The target is an HPt domain-containing protein.

Target sequence: MNEIHLDRDVLSTLKEVMEDGYLELLDTFLNDSEARLRVLHEARDAERLSATAHSFKGSSSNMGAIRLAELCGELEQRAKQPSLGGIEKLVSEIDSEFAHVRNLCREERESFHC

Starting nanobody, numbered sequentially along the chain: ELQLVESGGGLVQAGGSLTVSCAASGYSLHLYGVGWSRQAPGKERELVAAIVVSDTTNYADTVKGRFTISRDNAKNTLYLQMNSLKPEDTAMYYCAATEVMWGPFRLEDVYYWGQGTQVTVSG

Here is the predicted structure of the unmutated complex.
């Protein structure tokens, strides 16, 4: 159910590997993702869109954000097409999906403090 | 986007030491597999050293015991300390990064490259 938004098995593995650095990794992912999302909203050219989407796909995959990574992959491919018409809808979907991911990361963060 | 800028290259005598640095901007290196590659004239680019998210390091056999990779996440900077330098270490040294952080660091997975810094070992 929440696995498409955030794979908890991936996060459990990250927690084990990172130990004390796990919460910092979550915060870094969220902060960098906010910056990437701003670029996606502001970018006017295919190169900047494609590069940012690629980067966002990679970081999302590493953190287990499966749907977010899929949407970013779609944007990366869409940005290679001759026309950028309709990308605003896809960026909006990425924005909405990141909101789900952010909430789940906050829940994960709160449970870690127990 | 992630941008990588190398510095610290130069001319050094055989047996000497040199540290090269890679300053990152845009995003945090903390989320990337990072490493150093080098390319000597007329040769293929080769992996020198890598460090992944868990701070696990990996070195080419030709540099083990002489080179040390490290990073400072607070400064967003990757380092390569090179000791006991030999003429065959002469190359352009490139900072490299990949979002692929699970598994071994591989040059074919690198998406981000710096411009390189020249290291020349005379001797």
């Amino acid at each position: 159910m929440n696995e498409i938004h955030l794979d908890r098995d991936v996060l459990s593995t990250l927690k084990e590997v990172m130990e004390d650095g796990y919460l910092e990794l979550l915060d870094t992912f969220l902060n960098d993702s906010e910056a990437r999302l701003r670029v996606l909203h502001e970018a006017r050219d295919a190169e900047r869109l494609s590069a940012t989407a690629h980067s966002f796909k990679g970081s999302s995959s590493n953190m287990g954000a499966i749907r977010l990574a899929e949407l970013c992959g779609e944007l990366e491919q869409r940005a290679k097409q001759p026309s950028l018409g309709g990308i605003e809808k896809l960026v909006s979907e990425i924005d909405s999906e990141f909101a789900h991911v952010r909430n789940l990361c906050r829940e994960e963060r709160e449970s870690f403090h127990c | 986007e992630l941008q990588l800028v190398e510095s610290g290259g130069g001319l050094v005598q055989a047996g000497g030491s040199l540290t090269v640095s890679c300053a990152a901007s845009g995003y945090s290196l903390h989320l990337y597999g990072v490493g150093w590659s080098r390319q000597a004239p007329g040769k293929e680019r080769e992996l020198v050293a890598a460090i992944v998210v868990s701070d696990t390091t990996n070195y080419a056999d030709t540099v083990k015991g002489r080179f040390t990779i490290s990073r400072d996440n607070a400064k967003n900077t990757l380092y390569l300390q090179m000791n006991s330098l030999k003429p065959e270490d002469t190359a352009m040294y490139y900072c490299a990064a990949t979002e692929v952080m699970w598994g071994p660091f591989r040059l074919e997975d690198v998406y981000y490259w710096g411009q390189g810094t020249q290291v020349t070992v005379s001797g």

All structures and binding outcomes here are computational estimates, and none has been measured.

## Design 1

Problem: Does the binder replacement Tyr111His improve or worsen predicted binding?

Solution: Neither; it looks neutral. Tyr111, in the binder's CDR3 loop, rests against target His54, while histidine only grazes it. That packing seems to contribute little, and the starting nanobody remains the running best.

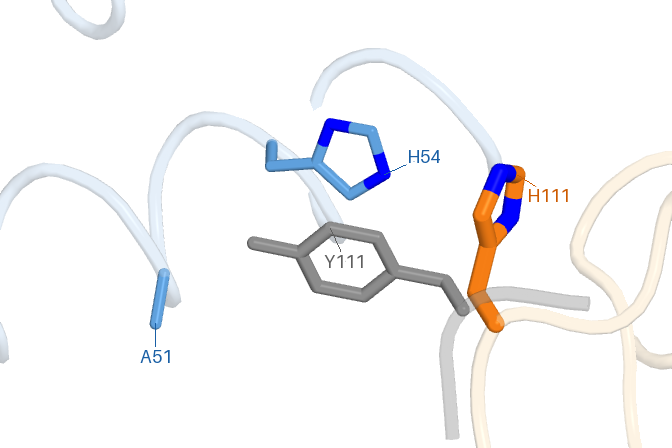
Tyr111His near target Ala51 and His54, with the old side chain gray, the new one orange and target residues blue. Here and below, any dashes link polar atoms that lie close in one sampled model; only those that persist from model to model count as bonds in the text.

## Design 2

Problem: Does Tyr112Arg undermine what the running best already does well?

Solution: Yes, predicted binding suffers. Tyr112 in CDR3 only brushes target His54 and Ser55, yet the arginine variant cannot be placed reliably on the target. Such light contacts do not explain the loss.

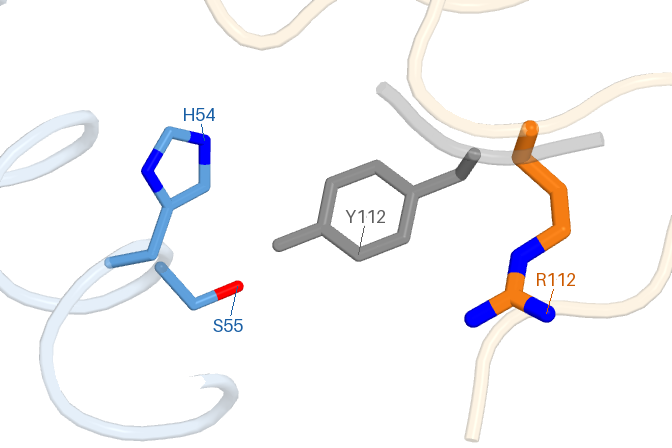
Tyr112Arg beside target His54 and Ser55.

## Design 3

Problem: What does Leu31Lys do to the modelled strength of the complex?

Solution: It weakens it greatly. Leu31 in CDR1 nestles against Leu25, Thr28 and Phe29 on a target helix, and with lysine no dependable binding arrangement emerges. Burying a charge in this largely nonpolar patch is probably costly.

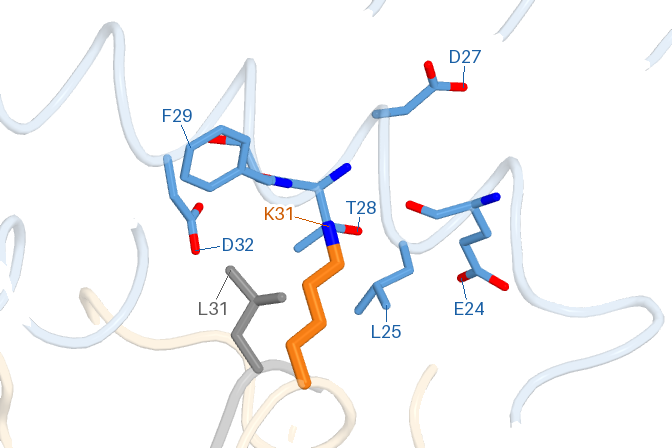
Leu31Lys laid onto the earlier pose, near target Leu25, Thr28 and Phe29.

## Design 4

Problem: Weaker or stronger: the binder with Ser28Tyr, Val53Trp and Tyr111Thr?

Solution: Much weaker, by prediction. In the running best, Ser28 in CDR1 hydrogen-bonds through its backbone to target Asp32, Val53 in CDR2 meets target Met18, and Tyr111 meets target His54. The variant's placement is uncertain. Two much larger side chains may crowd the interface, but no single replacement can be blamed.

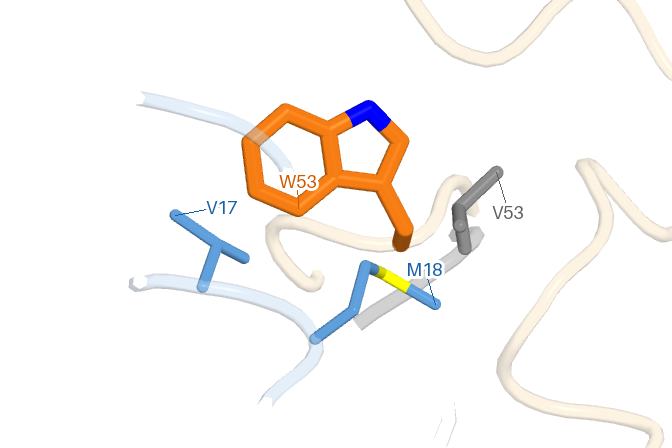
Val53Trp beside target Val17 and Met18.

## Design 5

Problem: Is the Tyr112Thr variant expected to bind less well than the running best?

Solution: Yes, less well. Tyrosine's faint contact with target His54 and Ser55 gives way to an unresolved fit. Since arginine also loses here, the ring may support the nanobody's own loop, though the contacts cannot establish that.

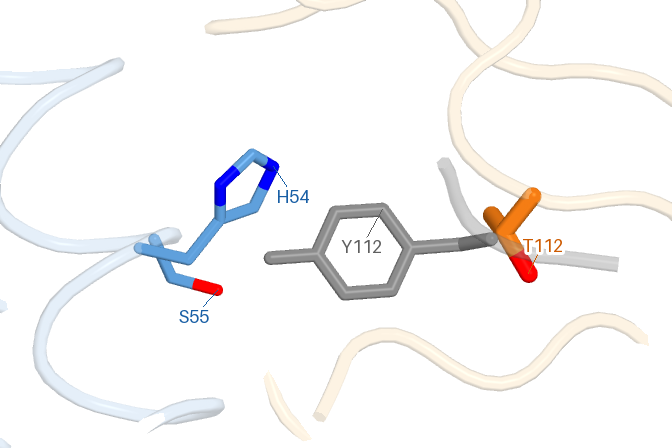
Tyr112Thr beside target His54 and Ser55.

## Design 6

Problem: Can you tell whether Met101Tyr improves or worsens predicted binding?

Solution: It worsens it. Met101 in CDR3 lies against target Leu14 and Asn62, whereas the tyrosine variant has no trustworthy placement. One possibility is that tyrosine's polar hydroxyl is poorly accommodated near the target leucine.

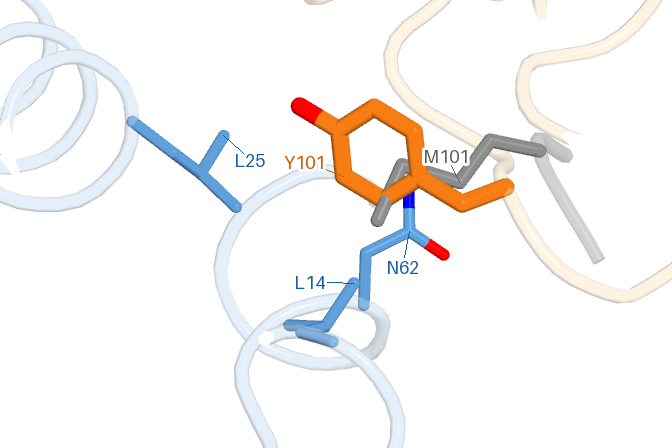
Met101Tyr among target Leu14, Leu25 and Asn62.

## Design 7

Problem: Do Glu99His, Met101Asn and Tyr111His together undermine the running best?

Solution: Yes, they lower predicted binding. The original CDR3 residues reach target Leu14, His54, Gly58 and Asn62, the last through a backbone hydrogen bond from binder Glu99 as well as packing. The new contacts are uncertain. Tyr111His is neutral alone, so suspicion falls on the other two replacements or the combination.

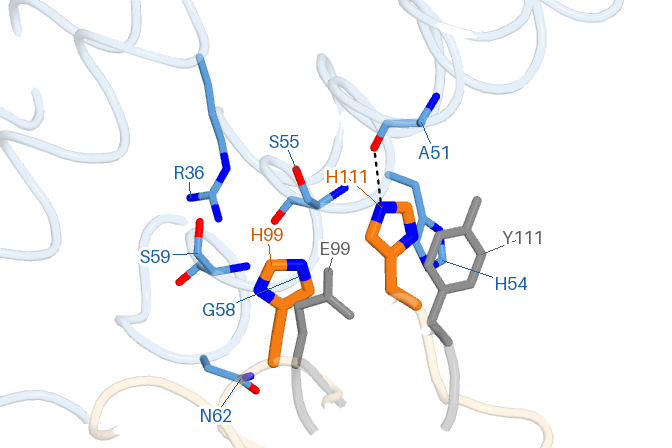
Glu99His and Tyr111His near target His54, Gly58 and Asn62.

## Design 8

Problem: What do Tyr27Asp, Ser28Glu and Met101His do to the complex's computed strength?

Solution: They weaken it sharply. Binder Tyr27 normally leans on target Asp32 and Arg36, with binder Ser28 bonded to that same aspartate. The variant finds no convincing fit. Two new acids might repel target Asp32, and histidine may suit target Leu14 less than methionine does, but these effects cannot be separated.

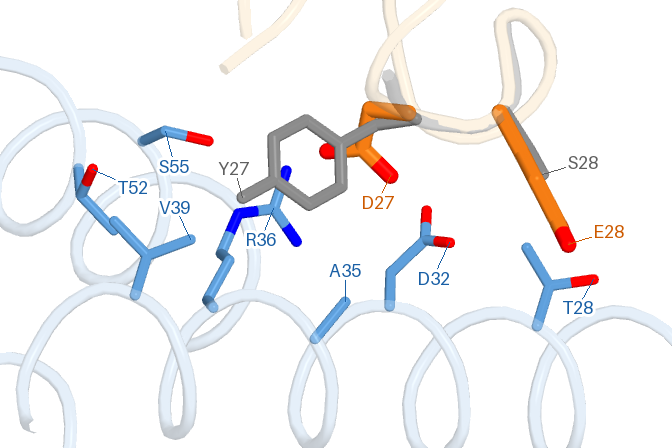
Tyr27Asp and Ser28Glu laid onto the earlier pose, near target Asp32 and Arg36.

## Design 9

Problem: Weaker or stronger: the binder with Leu31Tyr?

Solution: Weaker in the prediction. Leucine's packing against target Leu25, Thr28 and Phe29 has no reliable counterpart in the variant. Tyrosine costs less than lysine, but both results suggest that this patch prefers a compact, nonpolar side chain.

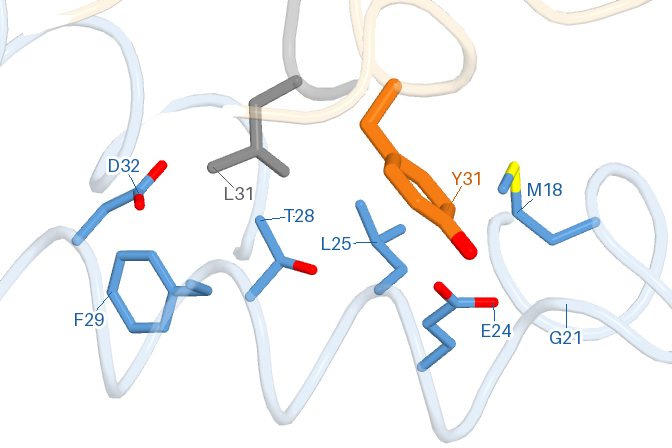
Leu31Tyr near target Leu25, Thr28 and Phe29.

## Design 10

Problem: Is the Met101Lys variant predicted to bind less well than the running best?

Solution: Yes, less well, and its position on the target is unclear. Lysine is long and flexible like methionine, so its charge is the likely difficulty at a site bordered by target Leu14.

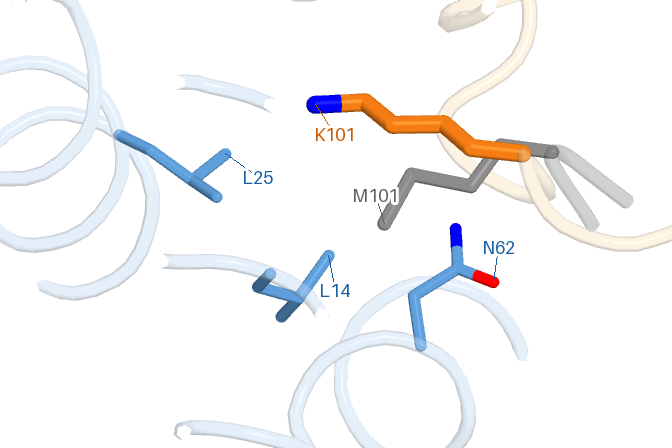
Met101Lys among target Leu14, Leu25 and Asn62.

## Design 11

Problem: Does Ser54Ile improve or worsen modelled binding?

Solution: Neither; it keeps pace. Ser54 in CDR2 skims target Val17 and Met18, and isoleucine skims only the valine, while binder His30 gains contact with target Thr28. The added nonpolar bulk apparently finds little to hold. The starting nanobody is still the running best.

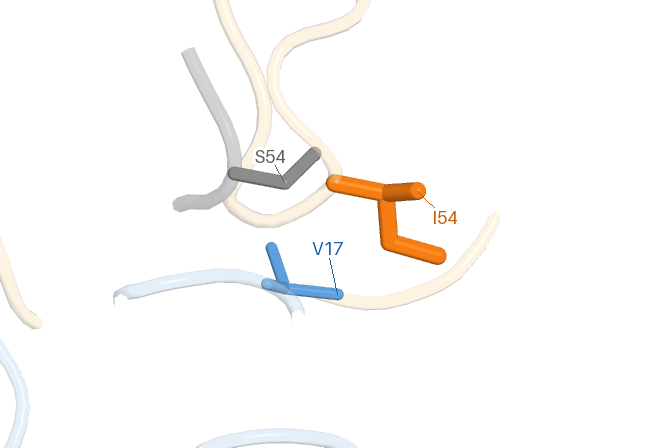
Ser54Ile beside target Val17, with the old binder laid onto the new pose.

## Design 12

Problem: Does Ser54Gly undermine what the running best does well?

Solution: No, it builds on it, with better predicted binding. Glycine grazes target Val17 and Met18 just as serine does, so the contacts do not explain the gain. Its backbone freedom may let CDR2 settle more comfortably. Ser54Gly is carried forward in the new running best.

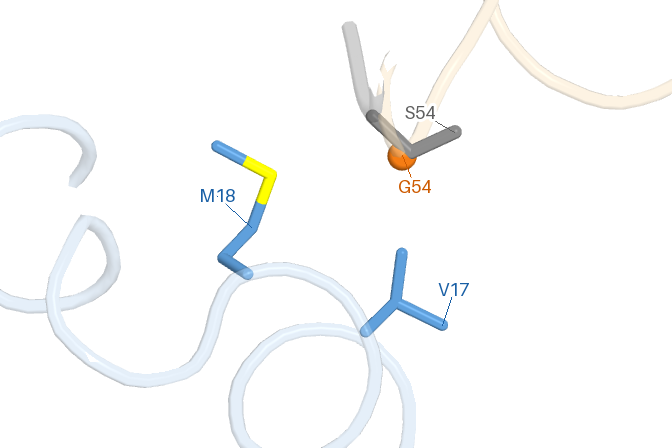
Ser54Gly beside target Val17 and Met18.

## Design 13

Problem: What do Tyr27Asp, Ser28Gly and Tyr112His do to the complex's predicted strength?

Solution: They weaken it. The first two alter CDR1 where it meets target Asp32 and Arg36, and the third sits near target His54 and Ser55. No clear arrangement results. Other replacements of binder Tyr112 lose on their own, so CDR1 need not be responsible.

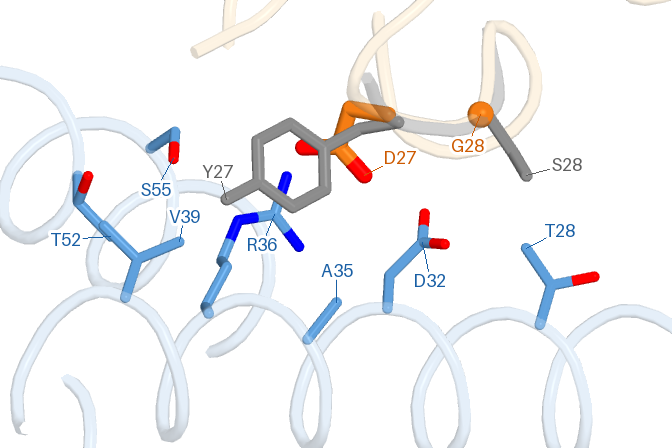
Tyr27Asp and Ser28Gly laid onto the earlier pose, near target Asp32 and Arg36.

## Design 14

Problem: Weaker or stronger: the binder with Gly54Met, Met101Leu and Trp102Leu?

Solution: Weaker, as modelled. Binder Met54 now presses on target Val17, and binder Leu101 reaches target Leu14, Leu25 and Asn62, with a backbone hydrogen bond to the last. In CDR3, Leu102 keeps tryptophan's contacts with target Thr13 and Leu14 but loses those with Asn62, including a hydrogen bond to its backbone. Leucine's side chain has no donor to match tryptophan's ring NH.

The whole binder also shifts, and CDR1 trades contacts: its Ser28, for example, bonds to target Glu24 in place of Asp32. The added packing apparently fails to offset these disruptions, though no replacement is isolated.

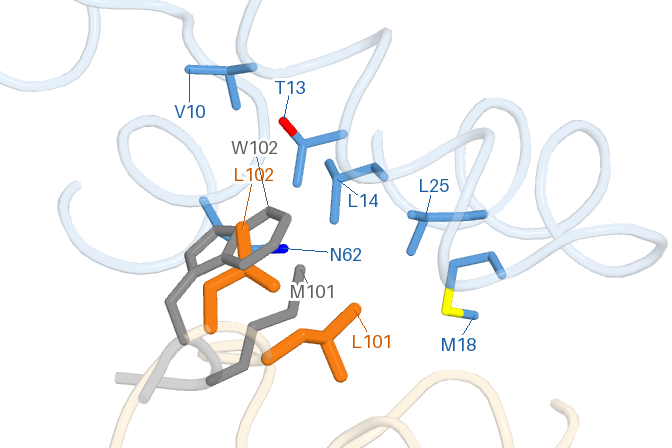
Trp102Leu and Met101Leu near target Thr13, Leu14, Leu25 and Asn62.

## Design 15

Problem: Is the Met101Asn variant expected to bind less well than the running best?

Solution: Yes, far less well. Binder Met101 rests on target Asn62 in the running best, while the variant cannot be positioned with confidence. A short, polar side chain probably suits the nearby target leucines poorly.

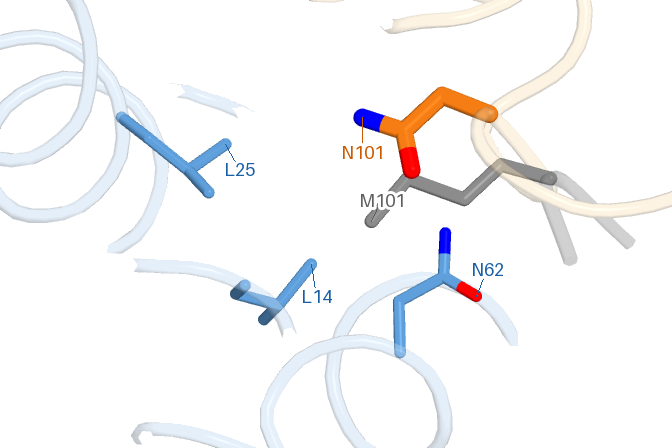
Met101Asn among target Leu14, Leu25 and Asn62.

## Design 16

Problem: Can you tell whether His30Leu improves or worsens predicted binding?

Solution: It improves it greatly. His30 in CDR1 lies against target Glu24 and Leu25; leucine keeps both and adds Thr28, although binder Glu99 loses contact with target Ser55. Leucine likely matches the nonpolar parts of this helix better than polar histidine does. His30Leu joins Ser54Gly in the running best.

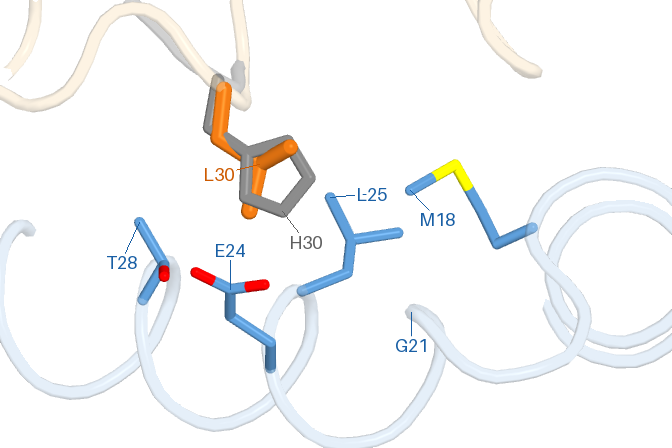
His30Leu near target Glu24, Leu25 and Thr28.

## Design 17

Problem: Does Leu30Val undermine what the running best does well?

Solution: Yes, computed binding falls. Valine still meets target Leu25 and Thr28 but no longer reaches Glu24. New contacts from binder Leu31 to target Asp32 and binder Glu99 to target Ser55 do not compensate. Reach seems to matter alongside nonpolar character, and leucine stays.

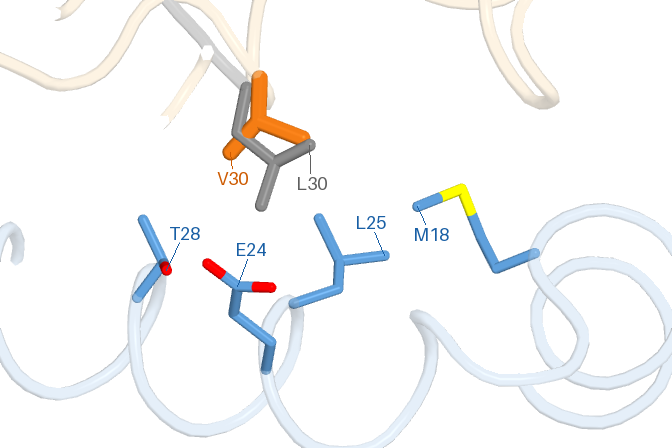
Leu30Val near target Glu24, Leu25 and Thr28.

## Design 18

Problem: What do Tyr27Phe, Asn58Thr and Met101Phe do to the complex's modelled strength?

Solution: They strengthen it. Binder Phe101 retains methionine's packing on target Leu14 and Asn62 and its backbone hydrogen bond to the latter. Binder Phe27 touches target Asp32 and Arg36 more lightly than tyrosine, and position 58 in CDR2 has no lasting target contact before or after.

Nearby, the backbone of binder Gly26 gains a hydrogen bond to target Arg36, and binder Ser28 gains one to target Asp32. Binder Leu31 picks up target Asp32 while losing Leu25. A reseated CDR1 or a rigid nonpolar ring at 101 could explain the gain, but neither is tested alone. All three replacements are carried forward.

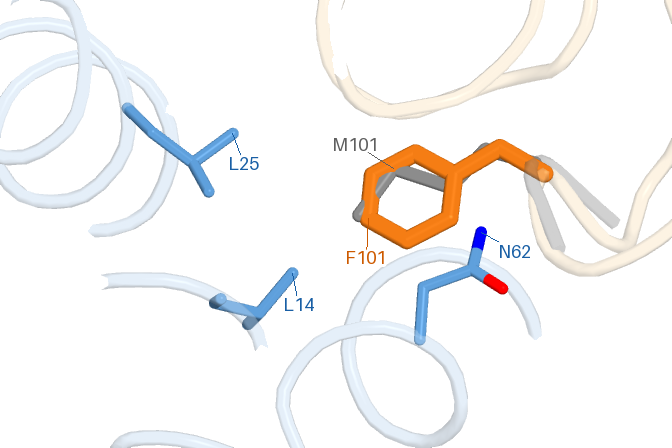
Met101Phe among target Leu14, Leu25 and Asn62.

## The overall best

Design 18 is the overall best, with far better predicted binding than the start and a confidently modelled interface. It carries Tyr27Phe, His30Leu, Ser54Gly, Asn58Thr and Met101Phe.

Final sequence: ELQLVESGGGLVQAGGSLTVSCAASGFSLLLYGVGWSRQAPGKERELVAAIVVGDTTTYADTVKGRFTISRDNAKNTLYLQMNSLKPEDTAMYYCAATEVFWGPFRLEDVYYWGQGTQVTVSG

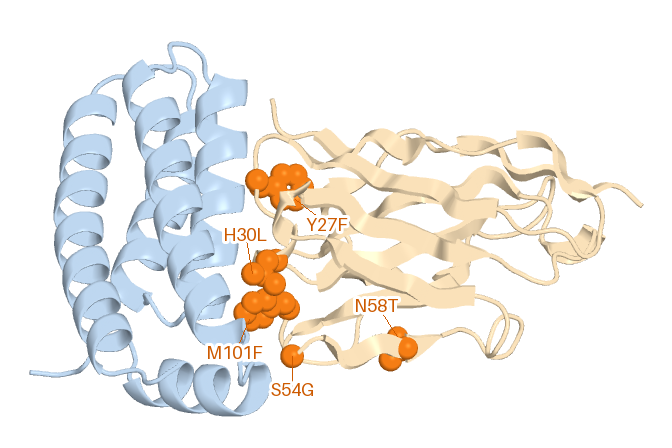
The whole final complex, with the target pale blue, the binder pale orange and side chains that differ from the start as orange spheres.

## What this target wants

In CDR1, the predictions favor leucines at 30 and 31, against the target helix running from Glu24 to Asp32. Histidine and valine do worse at 30, as do tyrosine and especially lysine at 31. Binder Gly26 and Ser28 add hydrogen bonds to target Arg36 and Asp32. Acids at binder positions 27 and 28 look unpromising, although they appear only in combinations.

In CDR3, the predictions favor a nonpolar residue at 101, either methionine or, within the best combination, phenylalanine. Tyrosine, lysine and above all asparagine are disfavored. Binder Glu99, Phe101 and Trp102 all hydrogen-bond with target Asn62, a network that looks worth preserving, and the tryptophan also covers target Thr13 and Leu14.

At the edges, the predictions favor glycine at binder position 54 and accept tyrosine or histidine at 111. They also favor keeping Tyr112 over arginine or threonine, a reminder that a residue with little target contact is not necessarily free to change.